Designing a nanobody against an Arthrobacter Aha1-like protein

A leucine on a helix, with acidic side chains and arginines in the surface around it, marks this site on the Activator of Hsp90 ATPase homologue 1/2-like C-terminal domain-containing protein from Arthrobacter. The binder is a 121-residue nanobody. All structures are computed, and so is every verdict on whether a swap helps, harms or spares binding.

Target sequence: MDTSLFSHAPREPEPAKNAEPVHCRVTVARDSREAFEGFTDLIHLWWPVESHSVAGEGSHVEFEDKVITETSIQDEVLVWGEILDWVPDSHLRLTWHPGTSPAASGELRIDFAEAAPGSTEIHLAHSGWENMPDGQQQRAAYAAGWPEVLARYVRFMGGPA

Starting nanobody: QVQLQESGGGVVGPGGSLRLACAFSGRIDENWLTAWFRQTPGEERDFVAAIRWSGKVLSYGDFVEGRFTITRDNAKNTVNLQMNFLKPEDTADYYCAAWLRTGDRWPSHYWGQGTQVTVSS

A model of the two together, with the target as the first chain:
Amino acid sequence: MDTSLFSHAPREPEPAKNAEPVHCRVTVARDSREAFEGFTDLIHLWWPVESHSVAGEGSHVEFEDKVITETSIQDEVLVWGEILDWVPDSHLRLTWHPGTSPAASGELRIDFAEAAPGSTEIHLAHSGWENMPDGQQQRAAYAAGWPEVLARYVRFMGGPA
Amino acid sequence: QVQLQESGGGVVGPGGSLRLACAFSGRIDENWLTAWFRQTPGEERDFVAAIRWSGKVLSYGDFVEGRFTITRDNAKNTVNLQMNFLKPEDTADYYCAAWLRTGDRWPSHYWGQGTQVTVSS
């Protein structure tokens, strides 16, 4: 017989919500056209599917006309996000919900700005944390994860990780 | 459907050279992109180099530092990786891969079985 029917432990204080976007910046020794192509058309060559995906090893990530998808080795197509803006060589903006519901989606913005001739800064901003039930956990995970993902992009583009 | 087979791996001393080859069992044409990757135990697969069917190199991984050269040999239907000035940290399984482009997409992709490169100190 369970004798703990009316136990009321004090609640721990909830941590303060942090709704600030996650920002990550990298620089590649490529012009903005090459940096954009490498980030988009060639994403399947560098995205770390073994550790940063829904379907894991062997899956294939690609941008399409309206979405970014992951296709598993069983040919299951998983939508990660919907394209909101696509401005070649300059920026893209998309919803972001890998492994979750579009209704609880965040938003990514990736800007490509030439810092010097033949050099491009990529600025990723991930927002929308206040609109998610587990937004603080997701924000912390992406704050740690985006630098790892973008380091793979930099390595692919031939710059320092 | 295309099959990929790597060869040319082996054991070499520091500063040595190896030439890897990836042979394709079917026709590779302008709609294909090919690449080399490597993987050390317990780490994620690492990008080494990629080349268009035309012979235009797309990129090398930053750790290559001018030491490796990717080329195509259309007569032999191969993609080759010349590796010079090898270091112990280049020790890995090396895999070739290919993607078929259809429109704006890469719907088909293929991987080889891998070939081991060991650079003993």
């Amino acid at each position: 017989m369970d004798t703990s029917l009316f136990s009321h432990a004090p609640r721990e204080p909830e941590p303060a919500k942090n709704a600030e976007p996650v920002h990550c910046r990298v620089t590649v020794a490529r012009d903005s056209r090459e940096a954009f192509e490498g980030f988009t058309d060639l994403i399947h060559l560098w995205w770390p599917v073994e550790s940063h995906s829904v379907a894991g090893e062997g899956s294939h990530v690609e941008f399409e006309d309206k979405v970014i998808t992951e296709t598993s080795i069983q040919d299951e197509v998983l939508v990660w996000g919907e394209i909101l803006d696509w401005v070649p060589d300059s920026h893209l903006r998309l919803t972001w919900h890998p492994g979750t519901s579009p209704a609880a989606s965040g938003e990514l913005r990736i800007d490509f700005a030439e810092a010097a001739p033949g050099s491009t800064e990529i600025h990723l901003a991930h927002s929308g944390w206040e609109n998610m039930p587990d937004g603080q956990q997701q924000r912390a995970a992406y704050a740690a994860g985006w630098p790892e993902v973008l380091a793979r992009y930099v390595r692919f583009m031939g710059g320092p990780a | 459907q295309v099959q990929l087979q790597e060869s040319g791996g082996g054991v070499v001393g520091p500063g040595g050279s190896l030439r890897l080859a990836c042979a394709f069992s079917g026709r590779i044409d302008e709609n294909w992109l090919t690449a080399w990757f490597r993987q050390t135990p317990g780490e994620e697969r690492d990008f080494v180099a990629a080349i268009r069917w035309s012979g235009k190199v797309l990129s090398y991984g930053d750790f290559v530092e001018g030491r490796f050269t990717i080329t195509r040999d259309n007569a032999k239907n191969t993609v080759n990786l010349q590796m010079n000035f090898l270091k112990p940290e280049d020790t890995a399984d090396y895999y070739c891969a290919a993607w078929l482009r259809t429109g704006d997409r890469w719907p088909s992709h293929y991987w080889g079985q891998g070939t081991q490169v060991t650079v003993s100190s």

Numbering runs sequentially along each chain, not by an antibody scheme. That leucine, target Leu45, initially meets binder Leu33, Phe37 and Trp99. The nanobody's CDR3 loop reaches target Asp41, Glu62 and Glu64, while its framework faces target Arg152 and Arg155. Each step makes swaps in the parent sequence, the best nanobody so far.

Problem: What do S59L in CDR2 and W99H in CDR3 do together?

Solution: They are predicted to weaken binding greatly. In the parent, Ser59 hydrogen-bonds to target Arg30 and the Phe156 backbone, while Trp99 rests against target His44 and Leu45. The variant has no reliable pose, and neither swap can be blamed alone.

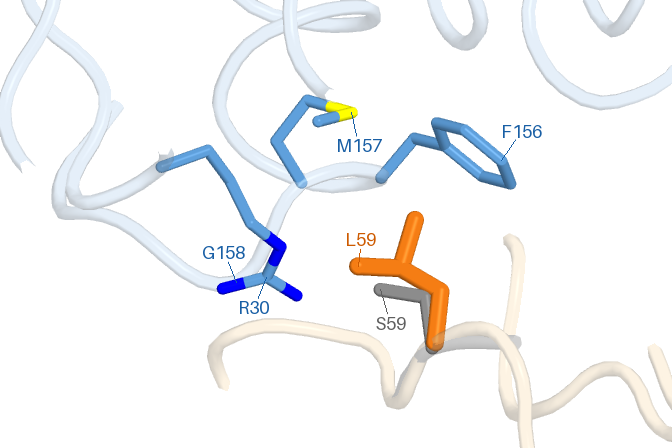
S59L on the parent's pose near target Arg30 and Phe156, with the old side chain gray, the new orange and target residues blue. Only one of the repeated predictions is pictured each time, with dashes for its possible hydrogen bonds; only those that persist from model to model count as bonds in the text.

Problem: How does H109R in CDR3 fare?

Solution: It is predicted to be beneficial, and joins the parent sequence. Arginine lies against target His60, as histidine did. Elsewhere, target Arg155 loses its salt bridge to binder Asp62 and its packing with binder Phe63. The contacts do not explain the gain, though positive charge may suit nearby target Asp75.

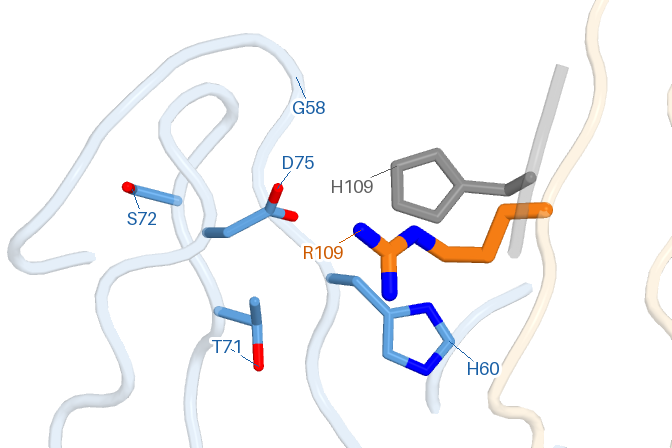
H109R beside target His60, Thr71 and Asp75.

Problem: What follows from L58Q in CDR2 with R105Q in CDR3?

Solution: Much weaker binding is predicted. Binder Leu58 had touched target Leu42, and binder Arg105 had formed salt bridges with target Glu62 and Glu64. Glutamine supplies neither comparable hydrophobic surface nor charge, perhaps why the variant cannot be placed confidently.

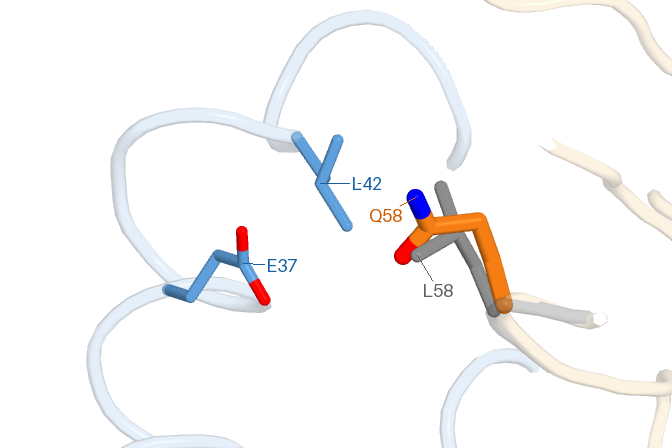
L58Q on the parent's pose, near target Glu37 and Leu42.

Problem: What if CDR3 takes two leucines, R101L and W106L?

Solution: The pair is predicted to be strongly deleterious, leaving the pose uncertain. Both original residues hold target Asp41, Arg101 by a salt bridge and Trp106 by hydrogen bonds and packing. Leucine side chains cannot make those polar links.

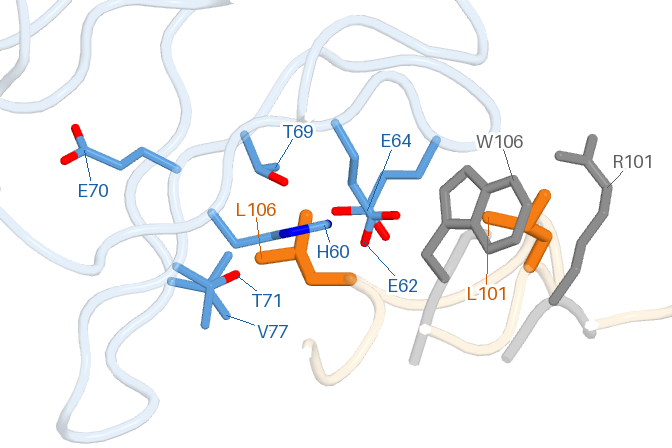
R101L and W106L on the parent's pose, near target His60, Glu62 and Glu64.

Problem: How about A50I in CDR2 with D104R in CDR3?

Solution: Binding is predicted to weaken sharply, with no dependable pose. Binder Ala50 had grazed target Leu45, and binder Asp104 had hydrogen-bonded to the target's Asp65 backbone. Crowding, loss of that bond, or both could be responsible.

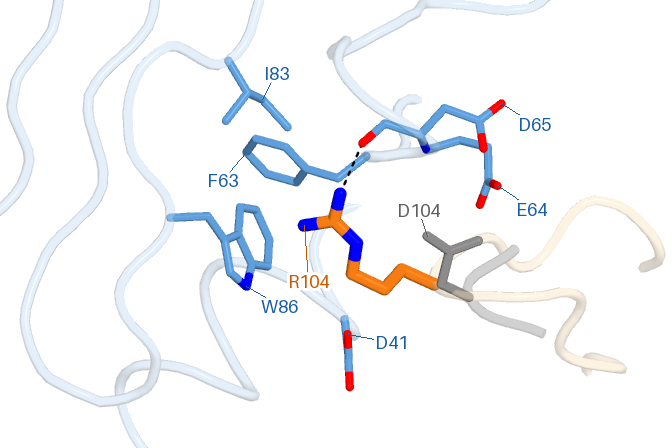
D104R near target Phe63, Glu64 and Asp65.

Problem: What do the smaller CDR3 rings of W99F and W106H bring?

Solution: Together they are predicted to be highly deleterious. Phe99 preserves the packing against target His44 and Leu45, but His106 keeps none of tryptophan's contacts with target Asp41, His44 and Glu62. Binder Arg105 also loses its bridge to Glu62. This suggests trouble at position 106 without isolating it.

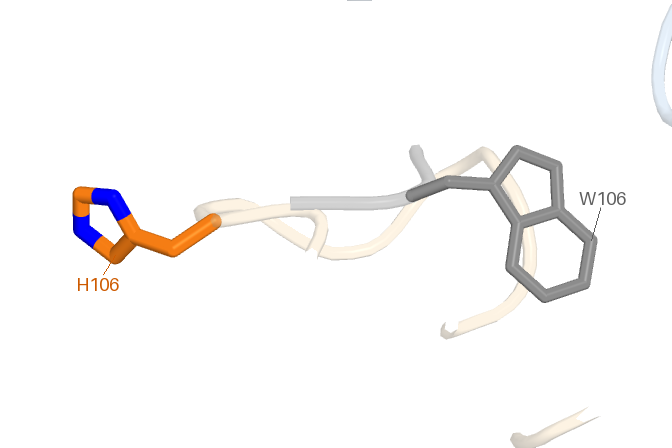
W106H, with the parent laid onto the variant's pose.

Problem: What happens with R109M in CDR3?

Solution: This swap is predicted to weaken binding severely. Arginine had leaned on target His60, and methionine yields no trustworthy pose. Since methionine is also long and flexible, polarity or charge probably matters here.

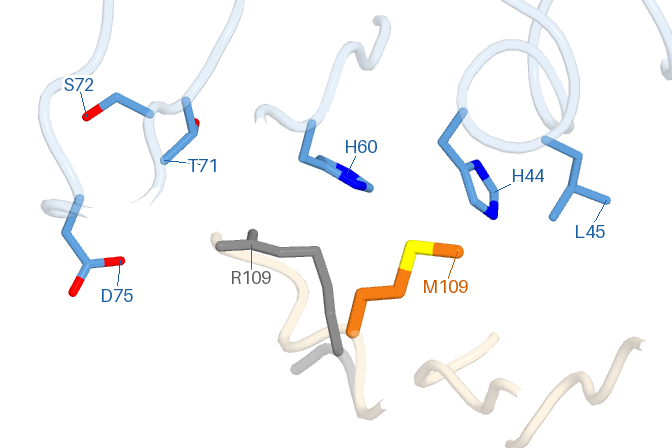
R109M on the parent's pose, near target His60 and Asp75.

Problem: Does A50K in CDR2 help or hurt?

Solution: It is predicted to be very deleterious, and the pose becomes uncertain. Alanine only brushes target Leu45, and a long, charged lysine may fit poorly beside that hydrophobic surface. Crowding would also be consistent with the earlier A50I pair.

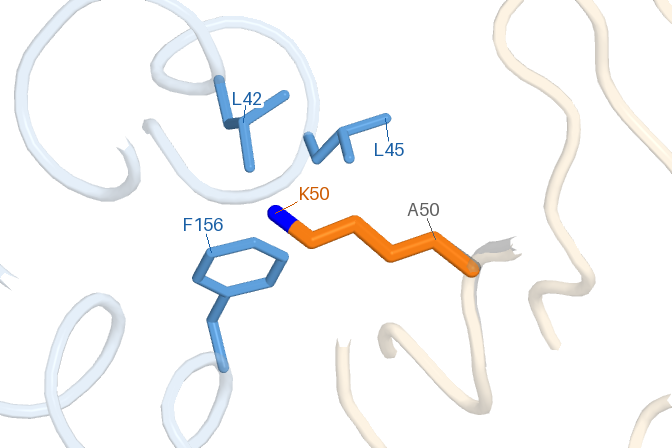
A50K on the parent's pose, near target Leu42, Leu45 and Phe156.

Problem: What does S59L in CDR2 do alone?

Solution: By itself it is predicted to weaken binding greatly. Leucine contacts target Phe156 and Met157 but gives up serine's hydrogen bonds, and the binder's Leu58 backbone loses its bond to target Arg30. The new packing apparently cannot repay those losses.

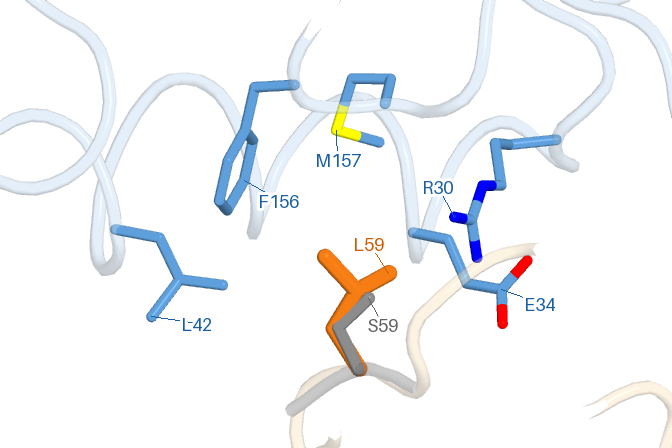
S59L near target Arg30, Phe156 and Met157, with the parent laid onto the variant's pose.

Problem: What comes of L58F in CDR2 plus R101S in CDR3?

Solution: The combination is predicted to be strongly deleterious, with no settled pose. Serine cannot reproduce arginine's salt bridge to target Asp41, and phenylalanine may be too bulky where leucine met target Leu42. Their effects cannot be separated.

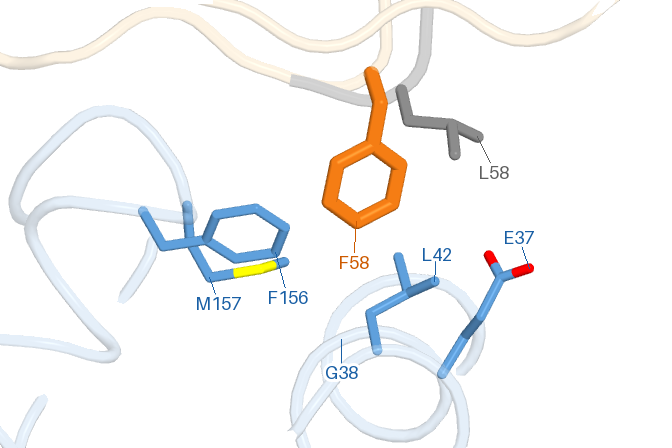
L58F near target Glu37, Leu42 and Phe156.

Problem: What if R105D reverses a CDR3 charge?

Solution: Predicted binding weakens drastically, and no reliable pose emerges. Arginine had paired with target Glu62 and Glu64, so aspartate probably turns attraction into repulsion.

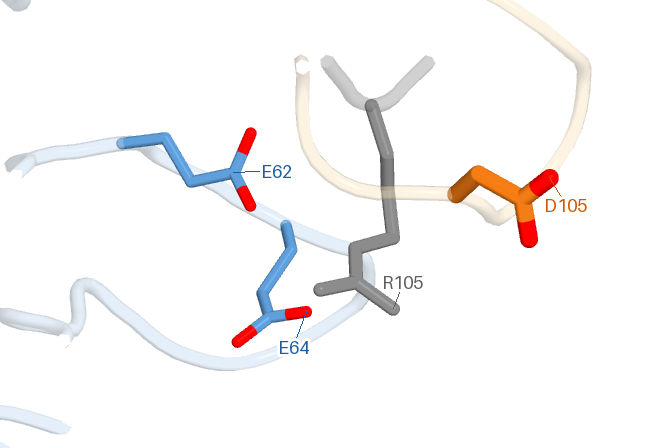
R105D on the parent's pose, beside target Glu62 and Glu64.

Problem: What does D104L in CDR3 do?

Solution: The swap is predicted to be deleterious, though less so than R105D. The hydrogen bond to the target's Asp65 backbone gives way to a faint contact with target Phe63. Binder Asp62 regains its bridge to target Arg155, apparently without compensating.

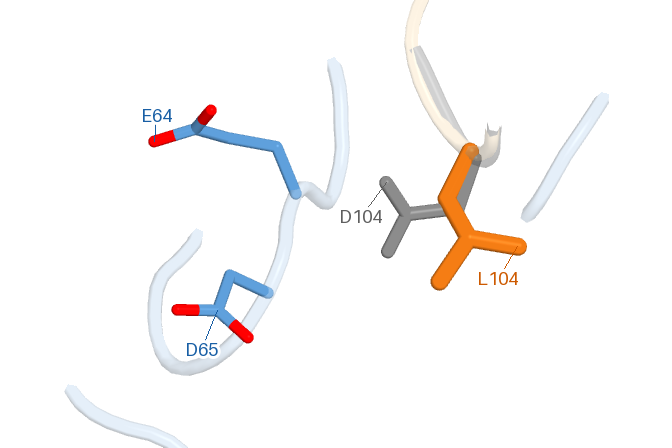
D104L beside target Glu64 and Asp65.

Problem: What is the effect of R101Y in CDR3?

Solution: Tyrosine is predicted to weaken binding greatly, leaving no convincing pose. Like leucine and serine before it, it lacks the charge to pair with target Asp41, which suggests that arginine's salt bridge matters.

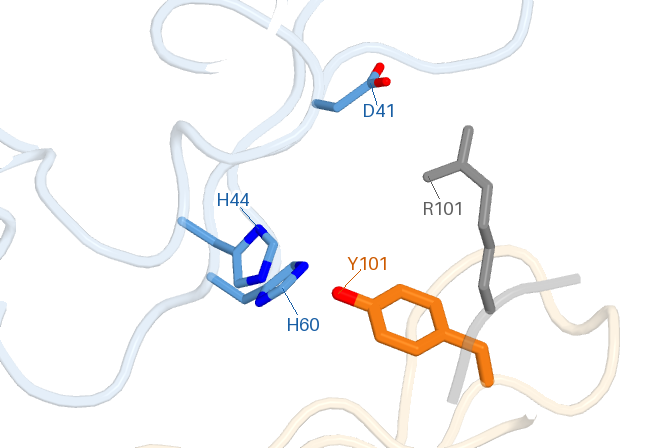
R101Y near target Asp41, His44 and His60.

Problem: How do L33I in CDR1 and D104Y in CDR3 fare?

Solution: Together they are predicted to be highly deleterious. Ile33 still meets target Leu45, but binder Phe37 no longer does. Tyr104 loses the bond to target Asp65 and merely skims target Phe63. Either swap may contribute.

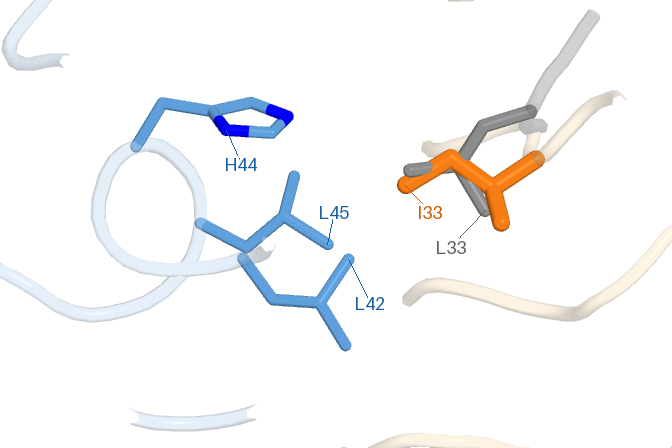
L33I near target Leu42, His44 and Leu45.

Problem: What about R52H in CDR2 with R105Y in CDR3?

Solution: A large weakening is predicted. Binder Arg52 had bridged to target Glu37 and Asp41, whereas histidine finds no lasting partner. Tyr105 still lies against target Glu64 but forms no salt bridges. This acidic surface seems to need charge as well as packing.

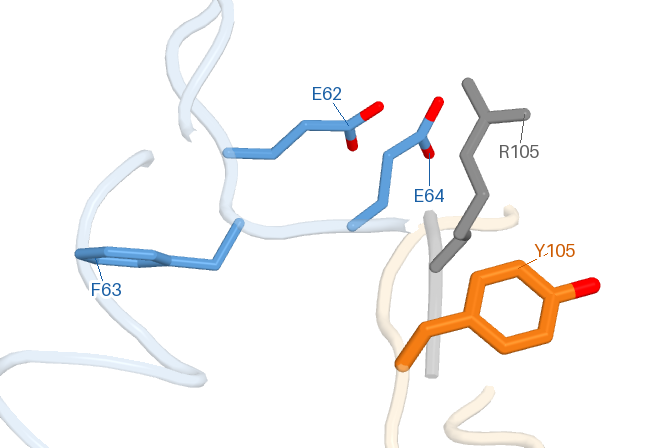
R105Y beside target Glu62, Phe63 and Glu64.

Problem: What happens when L33I in CDR1 accompanies W106K in CDR3?

Solution: These swaps are predicted to be severely deleterious, and the pose is in doubt. Binder Leu33 had rested on target Leu45, and binder Trp106 on target Asp41 and His44. Lysine's charge might suit the nearby acids, but it lacks tryptophan's broad ring. Neither swap is isolated here.

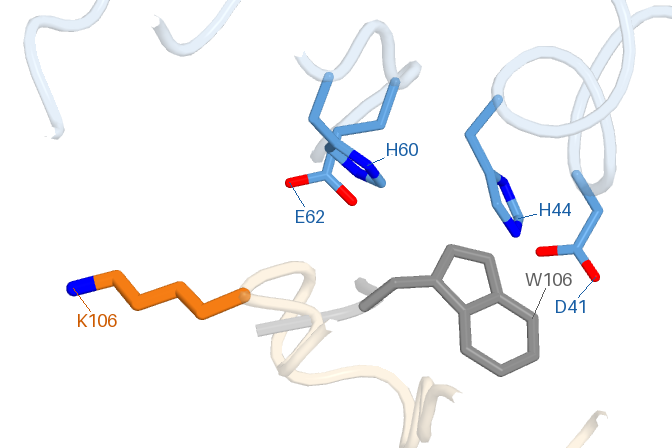
W106K on the parent's pose, near target Asp41, His44 and Glu62.

Problem: What results from L58I in CDR2 with W99F in CDR3?

Solution: The pair is predicted to strengthen binding, and both swaps enter the parent sequence. Ile58 loses the backbone bond to target Arg30 and only lightly touches that residue, Leu42 and Phe156. Phe99 retains target His44 and Leu45. In the framework, Asp46 gains a bridge to target Arg152, and Phe63 again meets target Arg155. The nanobody may sit better overall, but neither swap earns sole credit.

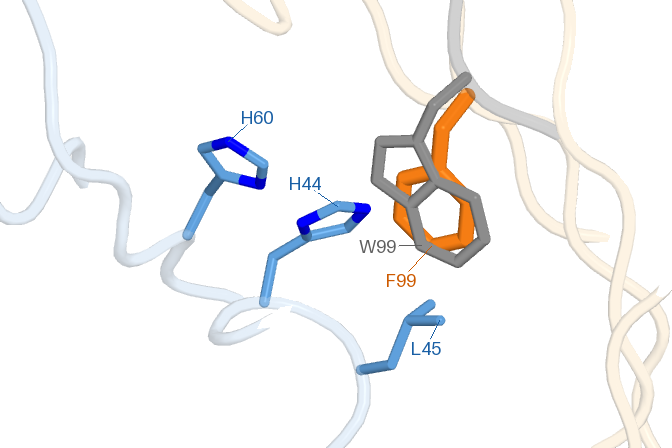
W99F beside target His44, Leu45 and His60.

Problem: What do W106Y and R109N do in CDR3?

Solution: They are predicted to weaken binding greatly. Tyr106 keeps target His44 and Glu62 and adds His60, but loses tryptophan's hold on Asp41. Asn109 hydrogen-bonds to target His60, which binder Phe99 now touches too, while binder Asp46 loses its bridge to target Arg152. The missing Asp41 contacts or the lost charge may outweigh those gains.

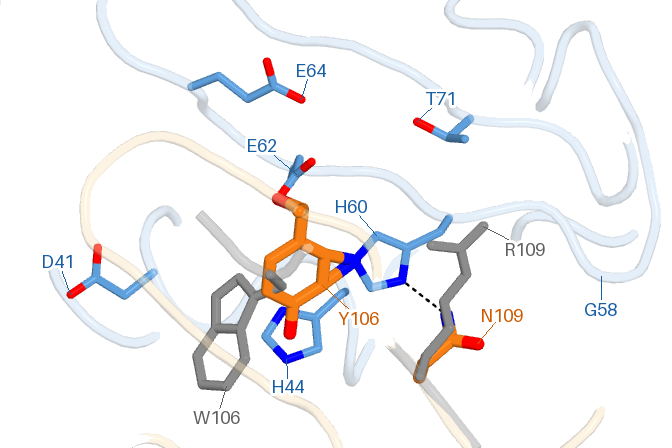
W106Y and R109N near target Asp41, His44, His60 and Glu62.

The best design carries H109R, L58I and W99F. It is predicted to bind far better than the starting nanobody, with a confidently modelled interface.

Final sequence: QVQLQESGGGVVGPGGSLRLACAFSGRIDENWLTAWFRQTPGEERDFVAAIRWSGKVISYGDFVEGRFTITRDNAKNTVNLQMNFLKPEDTADYYCAAFLRTGDRWPSRYWGQGTQVTVSS

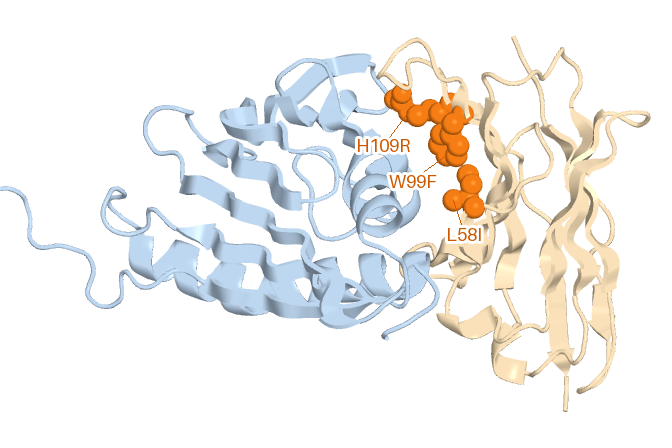
The final complex, with the target pale blue, the binder pale orange and the changed side chains as orange spheres.

The predictions favor a binder that surrounds target Leu45 with hydrophobic side chains: Leu33, Phe37, Phe47 and Phe99, the last introduced together with Ile58. They favor arginines at binder positions 52, 101 and 105, facing target Glu37, Asp41 and Glu64, another at 109 against target His60, and tryptophan at 106 for both packing and hydrogen bonding. In the framework, acidic Glu44 and Asp46 answer target Arg152 and Arg155. The predictions also favor keeping binder Ala50 small and preserving the polar Ser59 and Asp104. They disfavor removing or reversing the arginines' charge, replacing Trp106, and trading those side-chain hydrogen bonds for hydrophobic bulk.